# Substitutions in a minibinder designed against a Chloroflexota nucleotidase

The target was a nucleotidase from a Chloroflexota bacterium, with the sequence: MHIGLDFDGTIADVAWLKQRYILDRWDVQVDIAETGRRVALPILGDKRYEEMLLAVHQTELVLEMPPVNQAIEVIERFLTAYDVTVVTARLDEELGLAQDWLKLHGIGDIPIVHTKQQSKAPIWIDLNIKFHLDDTPEVLEDAPESMVPVLLNRPYNIDIANSFSVENVDNWIEFEEFVRNYPF

The starting design was a minibinder of 70 residues: DDRDDRDDRDDRDRRIERLERELARALRVLEIMLERAEDDGNDPELYEIAIDFITARIERLIEELAEVEQ

A model of the two together, with the target as the first chain:
Amino acid sequence: MHIGLDFDGTIADVAWLKQRYILDRWDVQVDIAETGRRVALPILGDKRYEEMLLAVHQTELVLEMPPVNQAIEVIERFLTAYDVTVVTARLDEELGLAQDWLKLHGIGDIPIVHTKQQSKAPIWIDLNIKFHLDDTPEVLEDAPESMVPVLLNRPYNIDIANSFSVENVDNWIEFEEFVRNYPF
Amino acid sequence: DDRDDRDDRDDRDRRIERLERELARALRVLEIMLERAEDDGNDPELYEIAIDFITARIERLIEELAEVEQ
């Protein structure tokens, strides 16, 4: 059985880094729920928002992202039982930084495939991925019938989590239980 | 209470260990950025901003570590 995992916001807490960047760079305090484009862009304006995105995705500041709570522990358990692949929308110039982050956290041997902001569905089909965890509900709408899309609830997506006909979990422990208890 | 003193010391030790790991990582990140800032594919203005950010973070981590160790 093969599990697909998003990187940014799912394994690595980019929202924490965005919050920290905004505070330290401009002395602006935002909640984690406010780090998404819809809220942070009007607060910062176009120039600051674009600078932040480039800094947190395209520089070695990526390595400062903490893991999403319990992500590493659950992934390490999954590796004893399943095939695991990171499927990310990252651009070509951003992929190496994600690989470095995985290595830093002891899971650098996990294959990583990037879509360059295209649909993940061709990768899900080609790899026969059975479960995919992602924090972006729009991405999951492309799920093939053979795959079970799972939304990781995060503060910046909670208002739309129940608007999608997709399984959602509040944390990595719930995702682990969902996968283990899934009726095949 | 001896038990309370041990619990506080254990929490302080864990915090020190975390701060030391974060500081070591931030120093490695700064070193890498300084090496990569001259690479042709990198935006020098963006790297200058990112280096300023990580430098300020390193300074804050050093201050936090000094406060906890007192």
């Amino acid at each position: 059985m093969h599990i697909g995992l998003d990187f940014d916001g799912t394994i690595a807490d980019v929202a924490w880094l965005k919050q920290r960047y905004i505070l330290d760079r401009w002395d602006v305090q935002v909640d984690i729920a406010e780090t998404g484009r819809r809220v942070a862009l009007p607060i910062l304006g176009d120039k600051r928002y674009e600078e932040m995105l480039l800094a947190v995705h395209q520089t070695e500041l990526v390595l400062e992202m903490p893991p999403v709570n319990q992500a590493i522990e659950v992934i390490e358990r999954f590796l004893t039982a399943y095939d695991v692949t990171v499927v990310t929308a990252r651009l070509d110039e951003e992929l190496g930084l994600a690989q470095d982050w995985l290595k830093l956290h002891g899971i650098g041997d996990i294959p990583i495939v990037h879509t360059k902001q295209q649909s993940k569905a061709p990768i899900w089909i080609d790899l026969n991925i059975k479960f995919h965890l992602d924090d972006t509900p729009e991405v999951l709408e492309d799920a093939p019938e053979s795959m079970v899309p799972v939304l990781l609830n995060r503060p910046y997506n909670i208002d739309i989590a129940n608007s999608f006909s997709v399984e959602n979990v509040d944390n990595w422990i719930e995702f682990e239980e969902f996968v283990r208890n899934y009726p095949f | 209470d001896d038990r309370d003193d041990r619990d506080d010391r254990d929490d302080r030790d864990r915090r020190i260990e975390r701060l030391e790991r974060e500081l070591a990582r931030a120093l490695r990140v700064l070193e890498i950025m300084l090496e990569r800032a001259e690479d042709d594919g990198n935006d020098p203005e963006l790297y200058e901003i990112a280096i300023d950010f990580i430098t300020a973070r390193i300074e804050r981590l050093i201050e936090e570590l000094a406060e906890v160790e007192q």

The site was largely helical, with Leu61 and Leu63 of the target offering nonpolar surface between the acidic Glu60 and Glu64. The binder's first helix met this stretch through Arg25, Val29, Ile32, Met33 and Arg36. Its second helix also covered Leu61, and reached the target's loop residue Thr59 and the helical segments around Tyr21 and Leu54.

All structures and effects on binding were computed, and none was measured. Each round applied one substitution to the best design so far.

## Round 1: aspartate 10 to glutamate

Asp10, in the binder's first helix, had no stable contact with the target. Changing it to glutamate left the predicted hold on the target as it was. The longer acid found no partner either, and the starting design was retained.

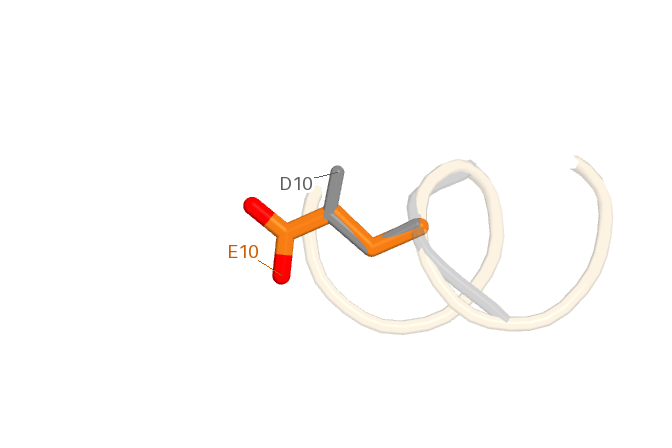
Aspartate 10 (gray, from the old binder laid onto the new pose) to glutamate (orange), with no target residue (blue in other close-ups) near enough to be drawn. Only one of the repeated predictions is pictured each time, with dashes for its possible hydrogen bonds; a bond that most other predictions lack is treated as absent in the text.

## Round 2: arginine 28 to glutamate

Arg28, also in the first helix, only grazed the target's Leu104. With glutamate in its place, engagement was expected to be preserved. Glu28 was equally peripheral, which probably explained the tolerance of a reversed charge. The substitution was not kept.

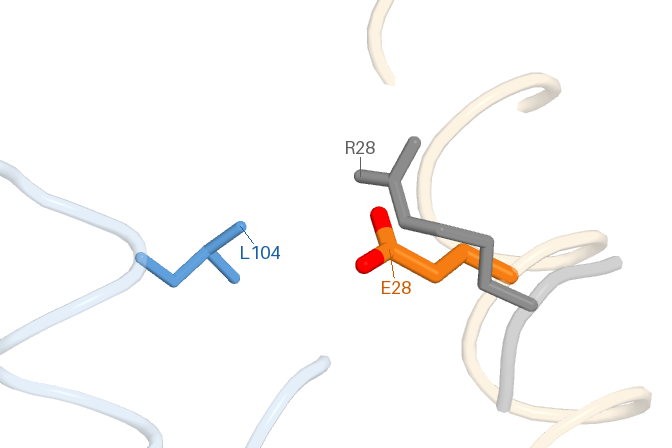
Arginine 28 to glutamate, shown with target Leu104.

## Round 3: tyrosine 47 to lysine

Tyr47, in the second helix, rested against Thr59 and Glu60 of the target and formed a hydrogen bond to the latter. As a result of its replacement by lysine, predicted affinity was gained, and this variant became the best design so far.

Lys47 formed a salt bridge with Glu60, while the ring's packing was lost, as was the contact between binder Ile32 and Glu60. A flexible, charged side chain may have suited this polar spot better than an aromatic ring, although this round alone could not separate the new charge from the removal of the ring.

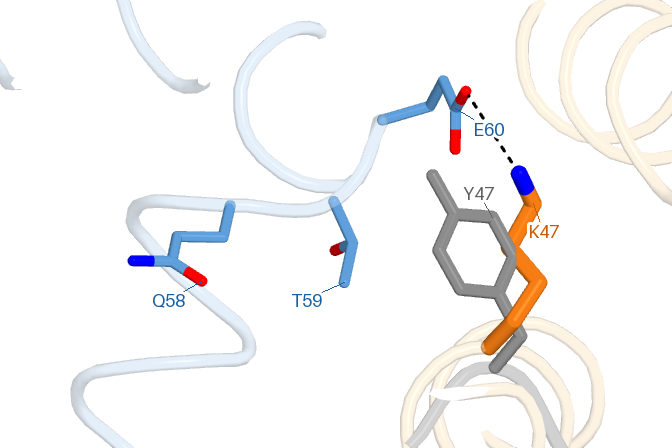
Tyrosine 47 to lysine, shown with target Gln58, Thr59 and Glu60.

## Round 4: phenylalanine 53 to valine

Phe53, in the second helix, lay against the target's Arg20, Tyr21, Asp24 and Leu61. Substituting valine left the modelled hold tighter, and the change was carried forward alongside Lys47.

Val53 touched Tyr21 and Arg25 of the target. Farther along the helix, binder Arg57 gained packing against target Asp24, and binder Arg60 against target Leu23. The smaller side chain plausibly let this part of the helix settle more closely onto the target.

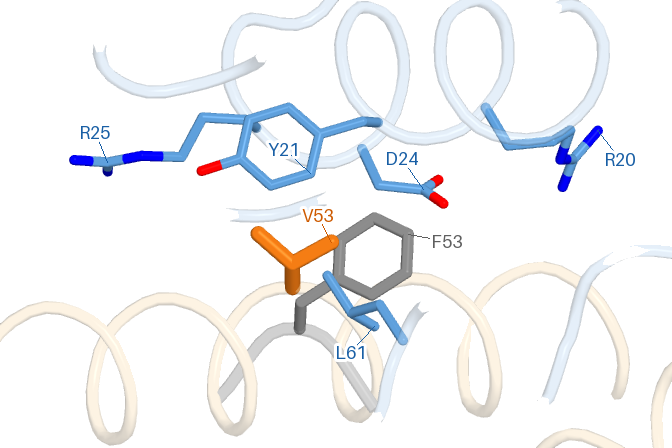
Phenylalanine 53 to valine, shown with target Arg20, Tyr21, Asp24, Arg25 and Leu61.

## Round 5: arginine 6 to threonine

Arg6, near the binder's amino terminus, made no persistent contact with the target. When the binder took on threonine there, its predicted engagement was preserved. Thr6 likewise stayed clear of the interface and was not adopted.

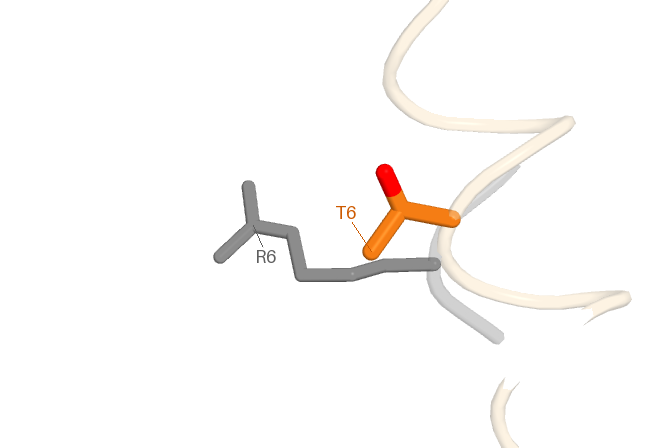
Arginine 6 to threonine, with no target residue close enough to be drawn.

## Round 6: isoleucine 54 to tyrosine

Ile54, in the second helix, sat against Leu61 and Glu64 of the target. Exchanging it for tyrosine caused a large loss of predicted affinity, so isoleucine was retained.

Tyr54 kept both contacts and added a hydrogen bond to Glu64, but binder Val29 parted from target Glu60, and binder Arg60 from target Leu23. These losses on both helices suggested that the larger ring displaced the binder, at a cost the hydrogen bond could not repay.

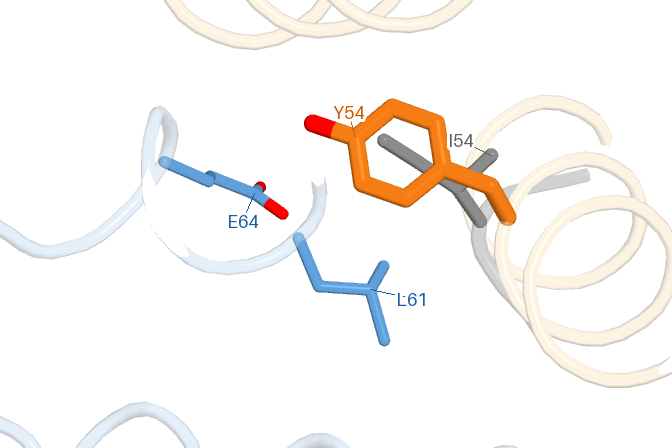
Isoleucine 54 to tyrosine, shown with target Leu61 and Glu64.

## Round 7: valine 29 to tyrosine

Val29, in the first helix, nestled among the target's Glu60, Leu63 and Glu64. Tyrosine at this position left the computed hold far looser and was discarded. The variant could not be placed reliably on the target, so its contacts were unknown. Most likely, a space that fitted valine could not accommodate a phenol ring.

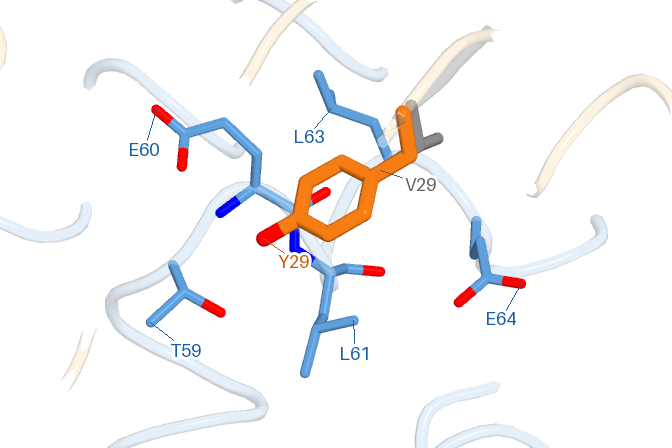
Valine 29 to tyrosine, with the variant laid onto the earlier design's pose beside target Thr59, Glu60, Leu61, Leu63 and Glu64.

## Round 8: arginine 9 to proline

Arg9, early in the first helix, had no lasting partner on the target. With proline there, engagement was predicted to be unchanged, and the best design so far stood. Pro9 also made no stable contact. Proline usually disturbs a helix, but any distortion here was presumably too remote from the interface to matter.

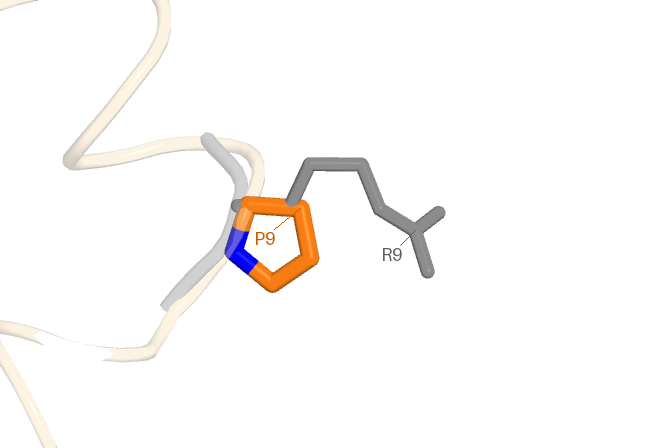
Arginine 9 to proline, with no target residue within drawing range.

## Round 9: alanine 50 to histidine

Ala50, in the second helix, placed its methyl group against Thr59 and Leu61 of the target. On substitution by histidine, predicted affinity fell sharply, and alanine was kept.

His50 retained those partners and also reached target Tyr21 and Ala55, while the first helix gained contacts with target Glu60, Leu61 and Pro66. Binder Leu46, however, lost its packing against target Leu54, Ala55 and Thr59. The imidazole ring appeared to lever the preceding turn away from the surface, which the added contacts did not offset.

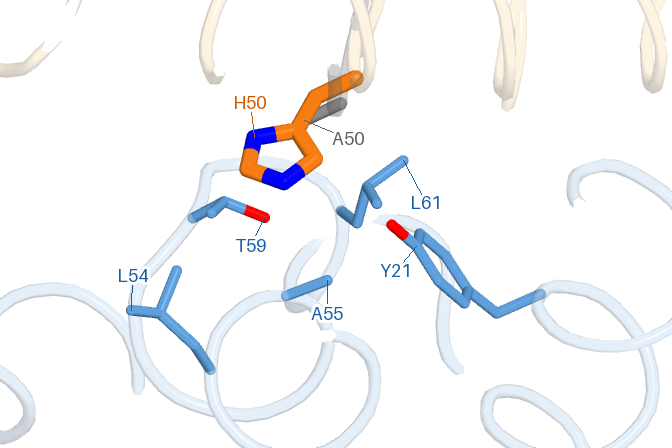
Alanine 50 to histidine, shown with target Tyr21, Leu54, Ala55, Thr59 and Leu61.

## Round 10: alanine 56 to proline

Ala56, in the second helix, made only glancing contact with the target's Asp24. When the binder took on proline there, its expected engagement was severely impaired, and the change was dropped.

No dependable bound arrangement emerged for this variant. Proline lacks the amide hydrogen needed for helical hydrogen bonding, and here it probably distorted the segment that presented Val53, Ile54 and Arg57 to the target.

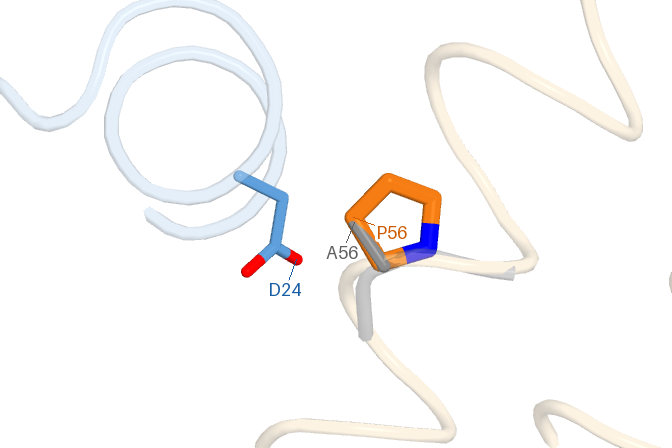
Alanine 56 to proline, with the variant laid onto the earlier design's pose beside target Asp24.

## Round 11: glutamate 31 to glutamine

Glu31, in the first helix, had no consistent contact with the target. As a result of its conversion to glutamine, predicted affinity was neither gained nor lost, and glutamate remained.

Gln31 also stayed out of the interface. Binder Lys47 gained packing against target Glu60, and binder Arg57 no longer lay near the like-charged target Arg20, but these shifts seemed to be of little consequence.

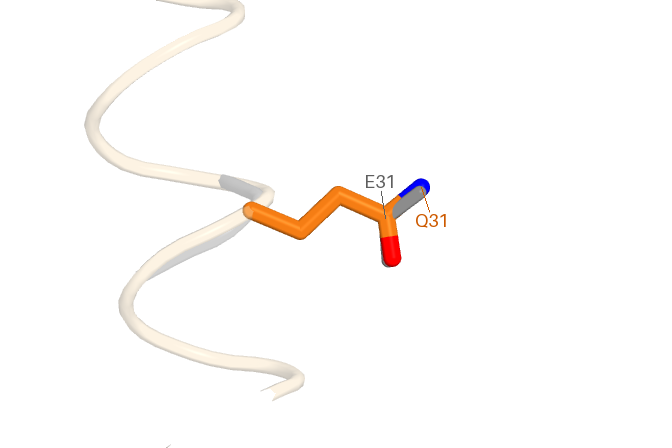
Glutamate 31 to glutamine, with no target residue near enough to appear.

## Round 12: aspartate 10 to glutamate

Binder Asp10, still without a target partner, was again changed to glutamate, now in the presence of Lys47 and Val53. The modelled hold stayed about as it was. Glu10 once more made no stable contact and was not carried forward.

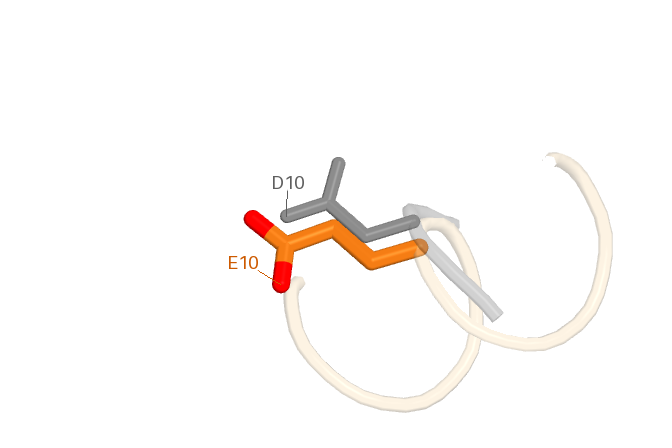
Aspartate 10 to glutamate, with no target residue close enough to be shown.

## Round 13: isoleucine 54 to valine

Binder Ile54, which lay against target Leu61 and Glu64, was shortened to valine. Engagement was predicted to be preserved, and isoleucine stayed in the design.

Val54 only brushed those two residues, and the close approach of binder Arg57 to target Arg20 disappeared. Taken with the tyrosine variant, this suggested that the position tolerated a small loss of volume much better than added bulk.

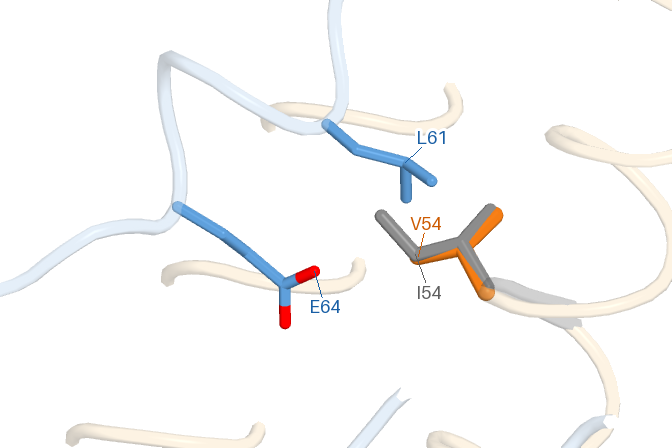
Isoleucine 54 to valine, shown with target Leu61 and Glu64.

## Round 14: lysine 47 to glutamate

Binder Lys47 formed a salt bridge with the target's Glu60. Replacing it with glutamate brought no appreciable gain or loss of computed affinity, and lysine was retained.

Glu47 put a negative charge near Glu60, which would ordinarily be unfavorable. The salt bridge was therefore unlikely to explain the gain in round 3. Removal of the tyrosine ring in favor of a flexible polar chain fitted both results better.

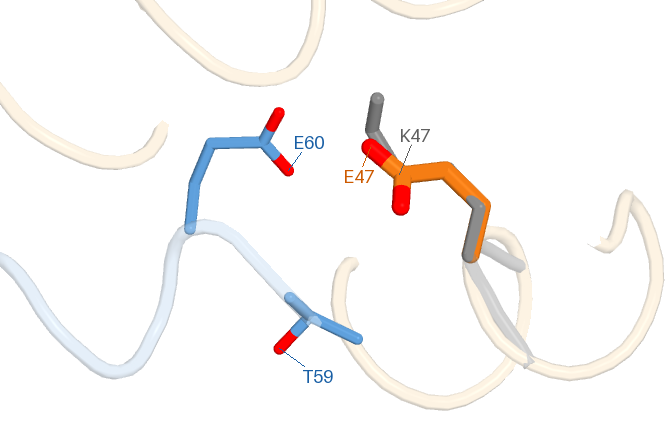
Lysine 47 to glutamate, shown with target Thr59 and Glu60.

## Round 15: arginine 25 to glutamine

The binder's Arg25, in the first helix, leaned on target Glu64. Glutamine left the predicted hold much as it was and was not adopted. Gln25 kept that packing and added a hydrogen bond to the backbone of target Leu63, implying that a neutral polar side chain could serve about as well as a cation.

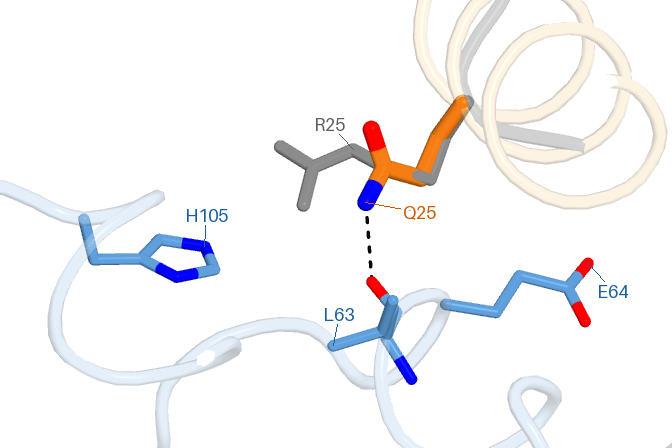
Arginine 25 to glutamine, shown with target Leu63, Glu64 and His105.

## The design with tyrosine 47 to lysine and phenylalanine 53 to valine

The best design overall had the sequence: DDRDDRDDRDDRDRRIERLERELARALRVLEIMLERAEDDGNDPELKEIAIDVITARIERLIEELAEVEQ

With these two substitutions, it was predicted to bind far better than the starting design, and its interface was modelled with confidence.

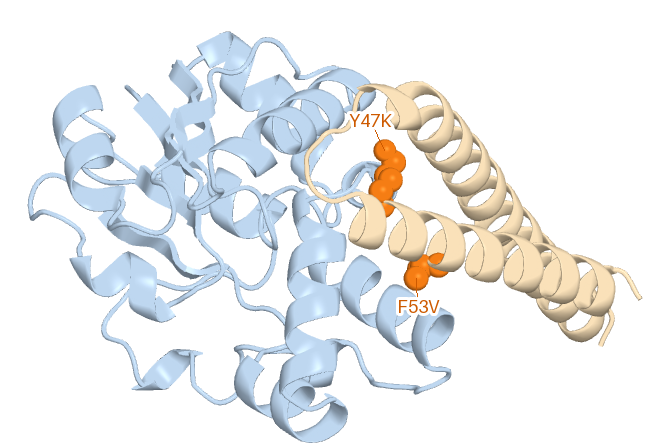
The whole final complex, with the target in pale blue, the binder in pale orange and the substituted Lys47 and Val53 as orange spheres.

The predictions favored compact nonpolar side chains at the center of the binder's interface: Val29, Ala50 and isoleucine or valine at 54 against the target's Thr59 to Glu64 stretch, and valine rather than phenylalanine at 53 against target Tyr21. Position 47 did better with a flexible side chain of either charge than with tyrosine, and position 25 accepted arginine or glutamine.

Binder Met33 and Leu46 supplied further packing, while salt bridges joined binder Arg36 to target Glu60 and Asp100, Arg57 to target Asp24 and Glu64, and Arg60 to target Asp24 and Asp27. None of these was varied, so their requirements remained untested. Substitutions at binder positions 6, 9, 10, 28 and 31 made little difference. The predictions weighed most heavily against bulky rings at 29, 50 and 54, and against proline within the binding stretch of the second helix.